# Shaping a minibinder against a DUF2249 protein

The target is a DUF2249 domain-containing protein from Pseudoxanthomas.

Target sequence: MAHLLDLRHLPPPEPMQRILDALEVLPVRAVLVALTPFRPVPLLPMLEAQGWAWRLRDLPEGGCRIAIWRRPRSRAGSIAAPAAGAATARA

Starting binder sequence: MSKEEKIKKLKGAIKYPKLSLKVLENALKAKRKELKKLKKKGEELSEEDKEEIEELEERIKEYEEMYEEEKEILKKLKKKLKKVKKQ

Co-folded model of the target and the binder:
């Protein structure tokens, strides 16, 4: 299940703040996808430290697409795509 | 938009890649130190250590590429600001 935010119209630092706000309420199985005007580089070490995985892709017209999800607990410190979506914690 | 408003927006926009470069520099410094420490184990490297080295090398390469790209972004913004100031 993916949640899309289009933040390309916002000046820094608002895209990062909106992403952080969205992550606070992101369901454990879900993926946040954000479109940002620039690569959200200052966010990346913070995501790593907080146990989030991420993947970036530059957009042909400019800006960036970042997908963010909770790193699977099966390997501490490992960065991997989410496991298949059905295996979530209860509620 | 007035010349003064354009200058203000560009000066604000320039702050972002400057922050990004600082963040990447610090992260790269830390990760390179960690990589060097692991590689010093030599023959005592476990399979987990080898996986960690590969992850670190991949992340370092990714951050290095981002660093160079942020430098170009900053360069372009500074050039644009100089151009606007000359109008």

All structures and outcomes here are computed predictions about the interface, not measurements.

## Trial 1

The binder takes isoleucine in place of Leu19, phenylalanine in place of Tyr63 and isoleucine in place of Glu69. Leu19 touches target Pro42, Tyr63 meets target Trp54 and hydrogen-bonds to Glu48, and Glu69 forms a salt bridge with target Arg39. Is this variant the better binder?

Prediction: No, comparable, so the starting design remains the parent sequence. Ile19 grazes Pro42, Phe63 lies against target Leu44 and Trp54, and Ile69 rests on Arg39. Nonpolar contact may offset the lost polar bonds.

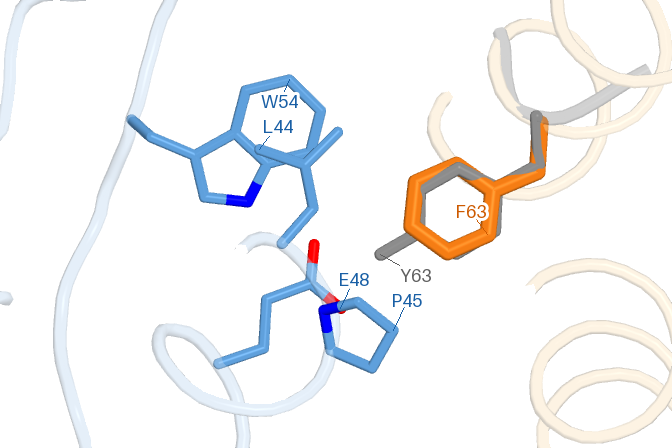
Phenylalanine (orange) in place of binder Tyr63 (gray), with target Leu44, Pro45, Glu48 and Trp54 (blue). Dashes in these pictures mark polar contacts in a single prediction; the text goes by what most predictions agree on, which may be fewer bonds.

## Trial 2

Consider methionine in place of Ser20, phenylalanine in place of Val23 and serine in place of Arg59. Ser20 touches target Val41, Val23 covers target Pro42 and Pro45, and Arg59 pairs with target Glu48 while leaning on Trp54. Before we order this variant, does binding suffer?

Prediction: Yes, it suffers. The binder cannot be reliably placed on the target. Crowding or the missing salt bridge could be responsible.

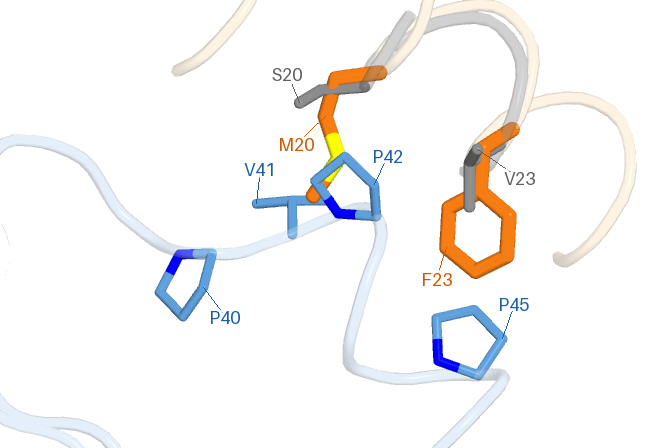
Phenylalanine in place of Val23 and methionine in place of Ser20, overlaid on the parent's pose beside target Val41, Pro42 and Pro45.

## Trial 3

Glu55, on the binder's second helix, has no lasting target contact. Does histidine in place of Glu55 make the binder stickier?

Prediction: Yes, stickier, and His55 joins the parent sequence. It only brushes target Arg71 and Ile79, while binder Arg59 loses its packing against target Glu48. These contacts do not explain the gain.

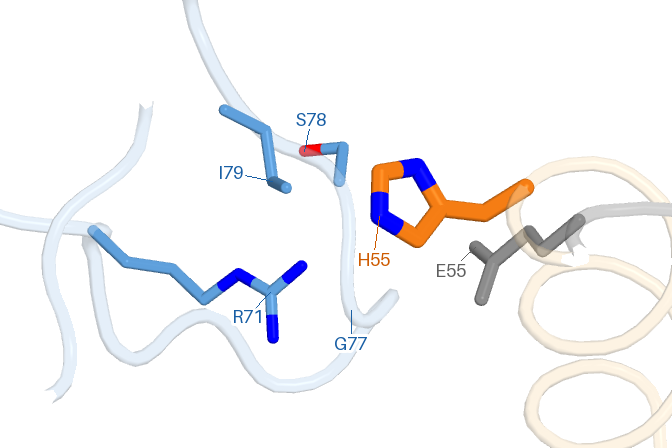
Histidine in place of Glu55, with target Arg71 and Ile79.

## Trial 4

Binder Glu62 lightly touches target Trp54. If the parent sequence acquires tryptophan in place of Glu62, which way does binding move?

Prediction: Downward, most likely. No dependable bound arrangement emerges; perhaps the large ring finds too little room beside Trp54.

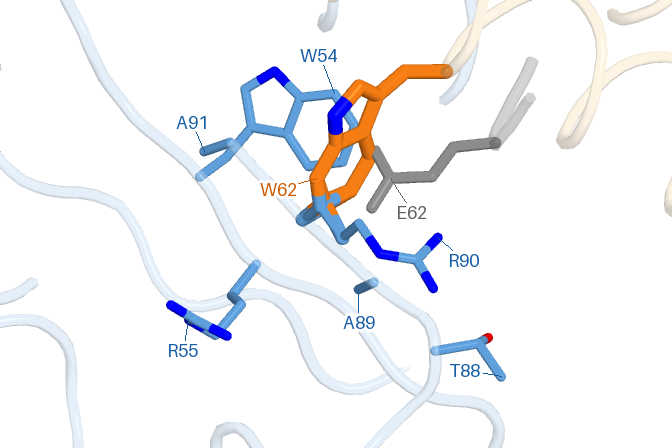
Tryptophan in place of Glu62, with target Trp54, Arg55 and Arg90.

## Trial 5

The binder's first helix takes phenylalanine in place of Pro17 and threonine in place of Val23. Pro17 has no consistent partner, while Val23 sits on target Pro42 and Pro45. Is this the better binder?

Prediction: Yes, far better, and both replacements carry forward. Phe17 reaches target Phe38, Thr23 keeps the proline contacts, and binder Glu70 gains a salt bridge with target Arg39. Aromatic packing and removing a proline from a helix could both help, though neither replacement is tested alone.

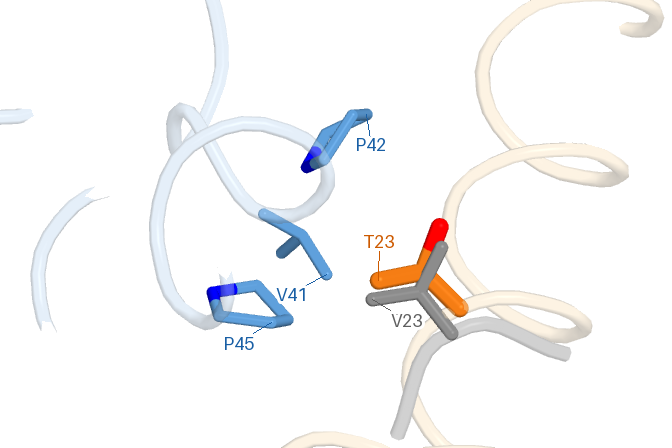
Threonine in place of Val23, with target Val41, Pro42 and Pro45.

## Trial 6

Take leucine in place of Thr23 and phenylalanine in place of Tyr63. Thr23 meets target Pro42 and Pro45; Tyr63 touches target Leu44 and Trp54 and hydrogen-bonds to Glu48. Before this goes on an order sheet, does it hurt binding?

Prediction: Yes, badly. The binder's placement becomes uncertain. Since Phe63 appears in the neutral variant of trial 1, suspicion falls on leucine, which may be too bulky against the rigid prolines.

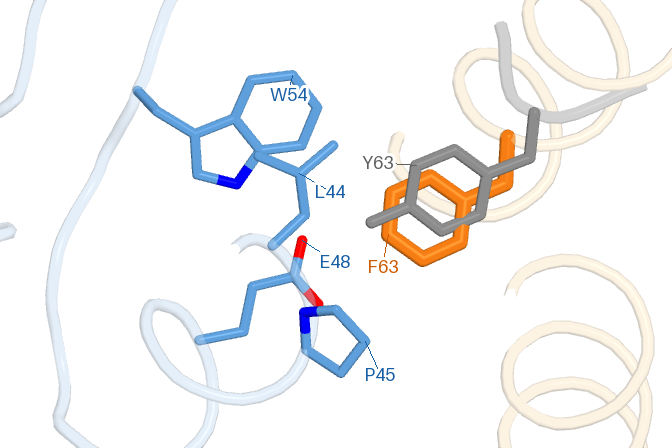
Phenylalanine in place of Tyr63, with target Leu44, Glu48 and Trp54.

## Trial 7

Binder Phe17 rests against target Phe38, and binder Glu70 pairs with target Arg39. Do arginine in place of Phe17 and phenylalanine in place of Glu70 make the binder stickier?

Prediction: No, much less sticky. Arg17 scarcely reaches Phe38, and Phe70 lies against target Arg39 and Val41 with no charge to offer. Both the lost aromatic contact and the lost salt bridge may contribute.

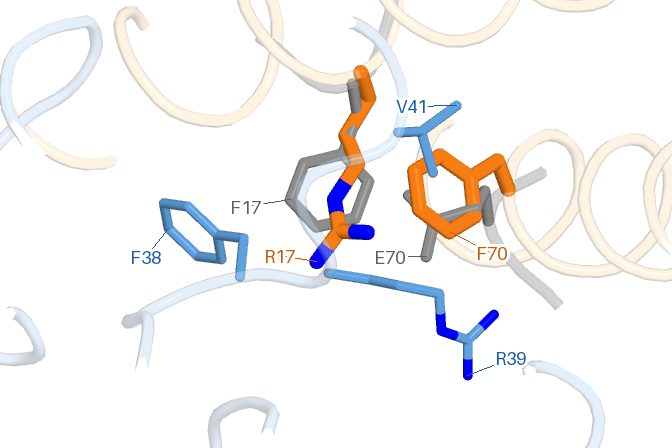
Phenylalanine in place of Glu70 and arginine in place of Phe17, with target Phe38, Arg39 and Val41.

## Trial 8

Met66, on the binder's second helix, nestles against target Val41, Leu44 and Leu56. With tyrosine in place of Met66, where would binding go?

Prediction: Probably nowhere, and the parent sequence stays. Tyr66 contacts target Arg39 and Leu56, while binder Arg59 gains a hydrogen bond to the backbone of target Trp54. The new interactions may roughly repay those lost.

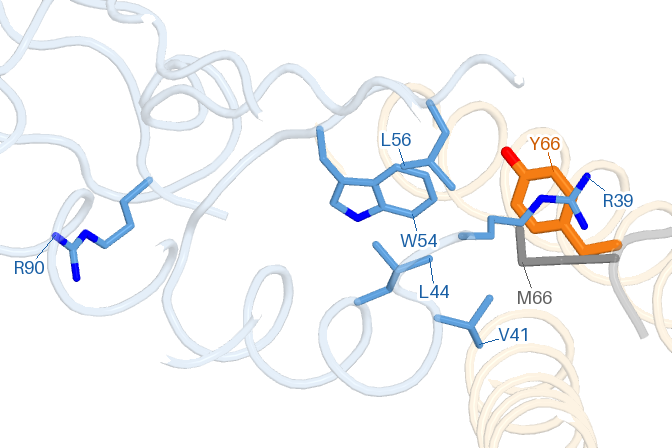
Tyrosine in place of Met66, with target Arg39, Val41, Leu44 and Leu56.

## Trial 9

Now try phenylalanine in place of Thr23, which touches target Pro42 and Pro45, and valine in place of Tyr63, which engages target Leu44, Trp54 and Glu48. Does this variant bind better?

Prediction: No, far worse. There is no trustworthy complex to inspect. Another large residue at position 23 fits the crowding explanation, but valine also lacks tyrosine's reach and hydroxyl.

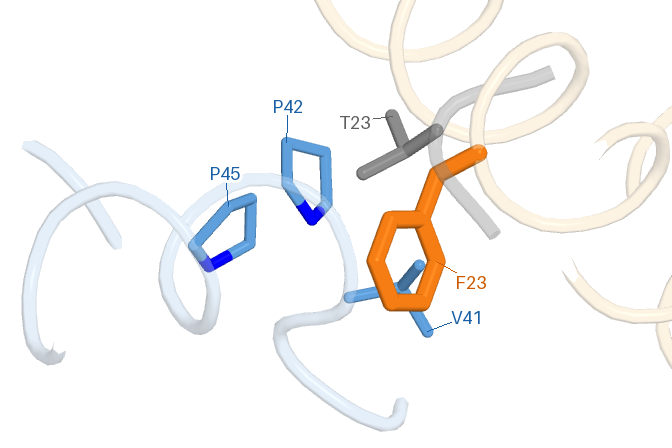
Phenylalanine in place of Thr23, with target Val41, Pro42 and Pro45.

## Trial 10

Binder Glu70 forms a salt bridge with Arg39 in a target loop. Before we order histidine in place of Glu70, should we expect it to hurt?

Prediction: Yes, binding suffers greatly. His70 touches target Val41, but the bridge is gone. This lone replacement suggests that a negative charge here matters, and that a mostly neutral ring cannot stand in for it.

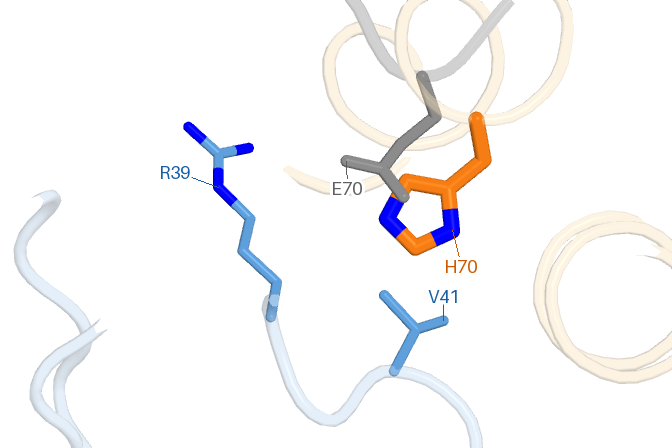
Histidine in place of Glu70, with target Arg39 and Val41.

## Trial 11

Binder Tyr16 sits among target Pro12, Phe38 and Pro42 and hydrogen-bonds to the backbone of Arg39, the partner of binder Glu70. Does phenylalanine in place of both Tyr16 and Glu70 give a stickier binder?

Prediction: No, far less sticky. Phe16 keeps the ring contacts without the hydrogen bond, and Phe70 leans on target Arg39 and Val41. Given trial 10, losing the salt bridge could be explanation enough.

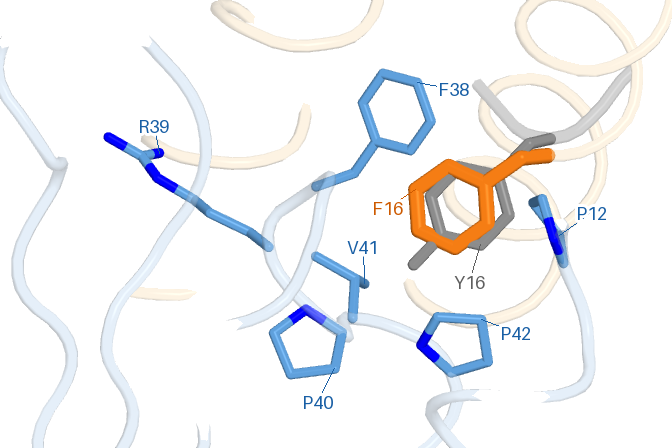
Phenylalanine in place of Tyr16, with target Pro12, Phe38, Arg39 and Pro42.

## Trial 12

Binder Glu69 also lies against target Arg39 and pairs with its charge. Suppose the parent sequence acquires leucine in place of Glu69: which direction does binding take?

Prediction: It probably stays flat, and Glu69 is retained. Leucine keeps the packing without the salt bridge. Neighboring acids need not matter equally: this one appears dispensable while Glu70 remains.

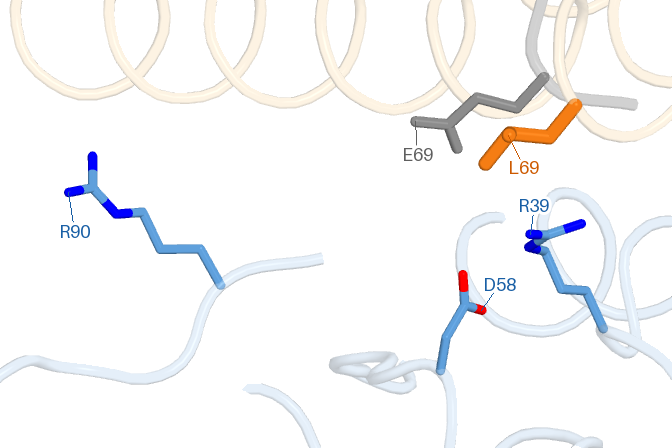
Leucine in place of Glu69, with target Arg39, Asp58 and Arg90.

## Trial 13

Here asparagine in place of Ala13 accompanies phenylalanine in place of both Tyr16 and Glu70. Ala13 skims target Phe38; Tyr16 meets target Pro12, Phe38, Pro42 and the Arg39 backbone; Glu70 pairs with Arg39. Is this variant the stronger binder?

Prediction: No, worse. Asn13 settles against Phe38, and the phenylalanines repeat their contacts from trial 11. The loss is smaller than in that trial, and only Asn13 differs, so its closer contact may recover some ground.

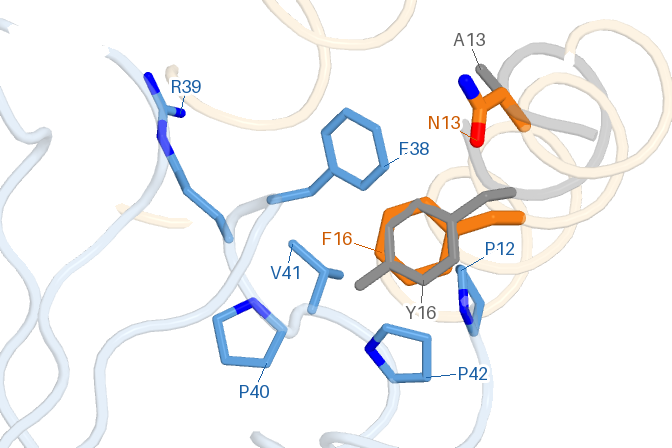
Phenylalanine in place of Tyr16 and asparagine in place of Ala13, with target Pro12, Phe38, Arg39 and Pro42.

## Trial 14

Consider phenylalanine in place of Tyr16, glutamate in place of His55 and methionine in place of Glu62. Tyr16 contacts target Pro12, Phe38, Pro42 and the Arg39 backbone. His55 just reaches target Arg71, and Glu62 grazes target Trp54 and Arg90. Before ordering, should we expect binding to suffer?

Prediction: No, it improves, and all three replacements enter the parent sequence. Phe16 loses the backbone hydrogen bond but keeps its ring contacts and adds target Met16. Met62 lies along Trp54 and Arg90, while Glu55 has no stable partner. Binder Glu70 gains contact with target Val41, and binder Arg59 leaves Trp54. Fuller nonpolar packing may explain the gain, but no single replacement can claim it.

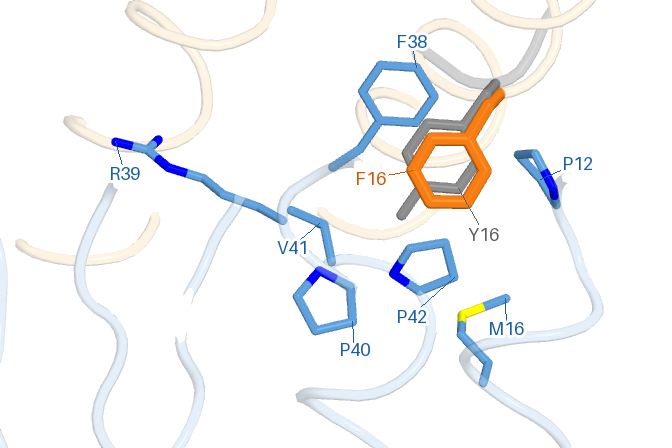
Phenylalanine in place of Tyr16, with target Pro12, Met16, Phe38 and Pro42.

## Trial 15

Lys15, on the binder's first helix, makes no persistent target contact. Does alanine in place of Lys15 make the binder stickier?

Prediction: No, about equally sticky, so Lys15 stays. Alanine finds no partner either, as expected for a position outside the interface.

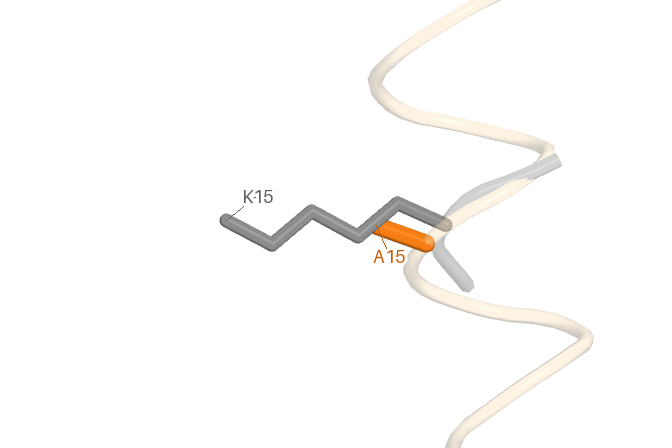
Alanine in place of Lys15, with no target residue near enough to draw.

## Trial 16

Binder Met66 now rests on target Val41 and Leu44. If we put aspartate in place of Met66, which way does binding move?

Prediction: Sharply downward, most likely. The binder finds no convincing position on the target. A short, charged side chain probably pays heavily for shedding water against this hydrophobic patch, where tyrosine is tolerated.

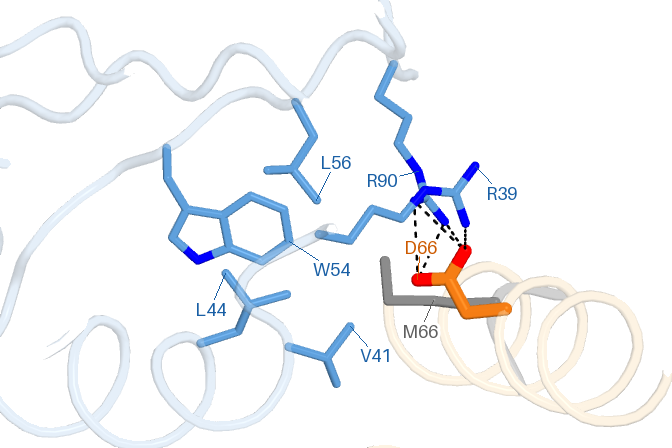
Aspartate in place of Met66, with target Val41, Leu44, Trp54 and Leu56.

## Trial 17

Take tryptophan in place of Phe16, which touches target Pro12, Met16, Phe38 and Pro42, and arginine in place of Glu70, which engages target Arg39 and Val41. Is this the better binder?

Prediction: No, far worse. Trp16 meets target Pro12, Pro13 and Pro42 but loses Met16 and Phe38. Arg70 touches Val41 and Arg39, bringing positive charges together. Binder Ala13 and Met66 also lose their contacts with target Phe38 and Val41, respectively. Repulsion and an oversized ring may share the blame.

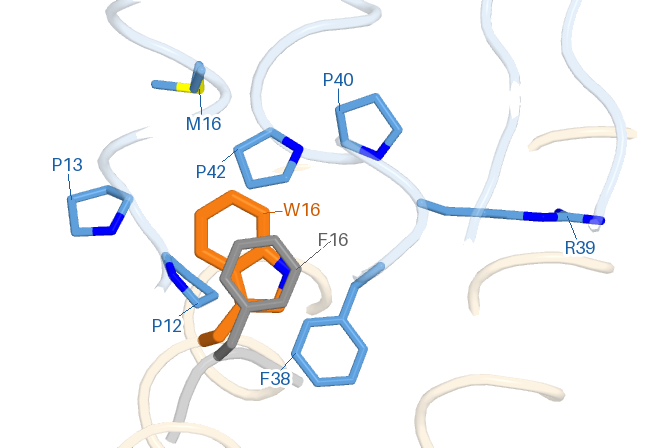
Tryptophan in place of Phe16, with target Pro12, Pro13, Met16, Phe38 and Pro42.

## Trial 18

Binder Ser20 touches target Val41, while binder Arg59 pairs with target Glu48 near the similarly positive target Arg71. Before we order tyrosine in place of both Ser20 and Arg59, does it hurt binding?

Prediction: Yes, severely. The bound geometry is too uncertain to interpret. As in trial 2, position 20 grows while Arg59 disappears, so crowding and a lost salt bridge remain inseparable explanations.

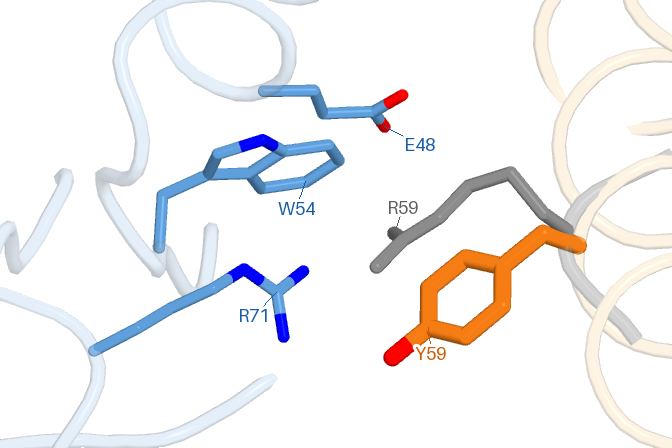
Tyrosine in place of Arg59, overlaid on the parent's pose beside target Glu48, Trp54 and Arg71.

## Trial 19

Binder Phe16 fits among target Pro12, Met16, Phe38 and Pro42, and binder Lys31 forms a salt bridge with target Glu48. Do isoleucine in place of Phe16 and histidine in place of Lys31 make the binder stickier?

Prediction: No, much less sticky. Ile16 keeps only Pro12 and Phe38, and His31 offers Glu48 a hydrogen bond instead of a salt bridge. Binder Thr23 gains target Val41, but binder Ala13, Ala27 and Met66 lose target Phe38, Pro45 and Val41, respectively. Reduced packing and weaker charge pairing may together unsettle the interface.

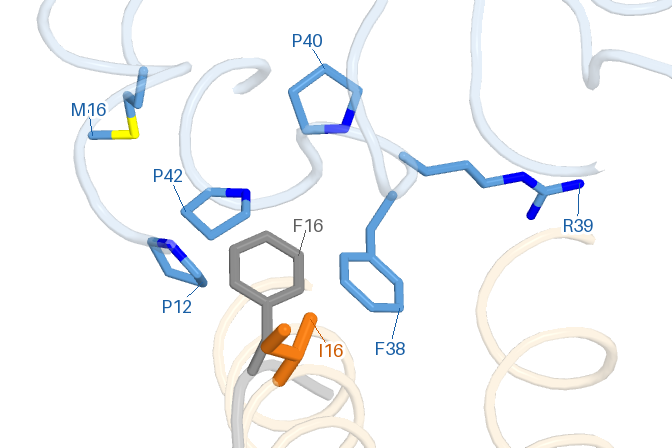
Isoleucine in place of Phe16, with target Pro12, Met16, Phe38 and Pro42.

## What does this target want from a binder?

The best design comes from trial 14 and is predicted to bind far better than the start. It differs by Phe16, Phe17, Thr23 and Met62, with position 55 back at glutamate.

Final binder sequence: MSKEEKIKKLKGAIKFFKLSLKTLENALKAKRKELKKLKKKGEELSEEDKEEIEELEERIKMYEEMYEEEKEILKKLKKKLKKVKKQ

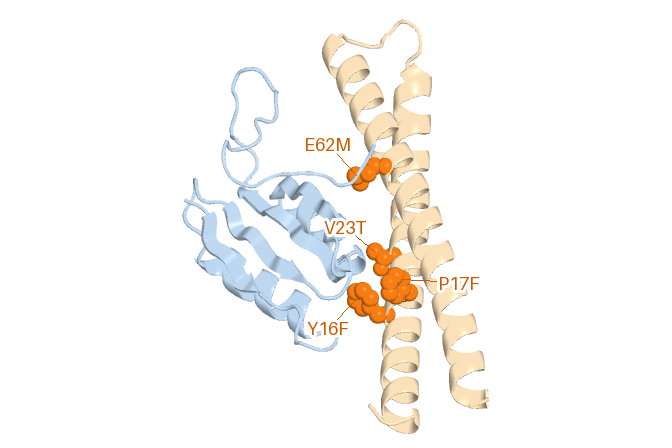
The final complex, with the target pale blue, the binder pale orange and side chains that differ from the start as orange spheres.

On the binder's first helix, the predictions favor phenylalanines at 16 and 17 around target Phe38, with Phe16 also reaching target Pro12, Met16 and Pro42. Small residues at 20 and 23 appear to suit target Val41, Pro42 and Pro45. These preferences are inferred from combined replacements.

On the second helix, they favor methionine at 62 against target Trp54, a sizeable uncharged side chain at 66 by the target's hydrophobic patch, and especially glutamate at 70 facing target Arg39. Position 69 also tolerates leucine. Binder Lys31, Arg59 and Tyr63 surround target Glu48 with positive charges and a hydrogen bond, though none is tested alone.

The predictions argue against giving up the acid at 70, or placing aspartate at 66 or tryptophan at 62. Less directly, they discourage bulk at 20 and 23, tryptophan or isoleucine at 16, and removing the positive partners of target Glu48.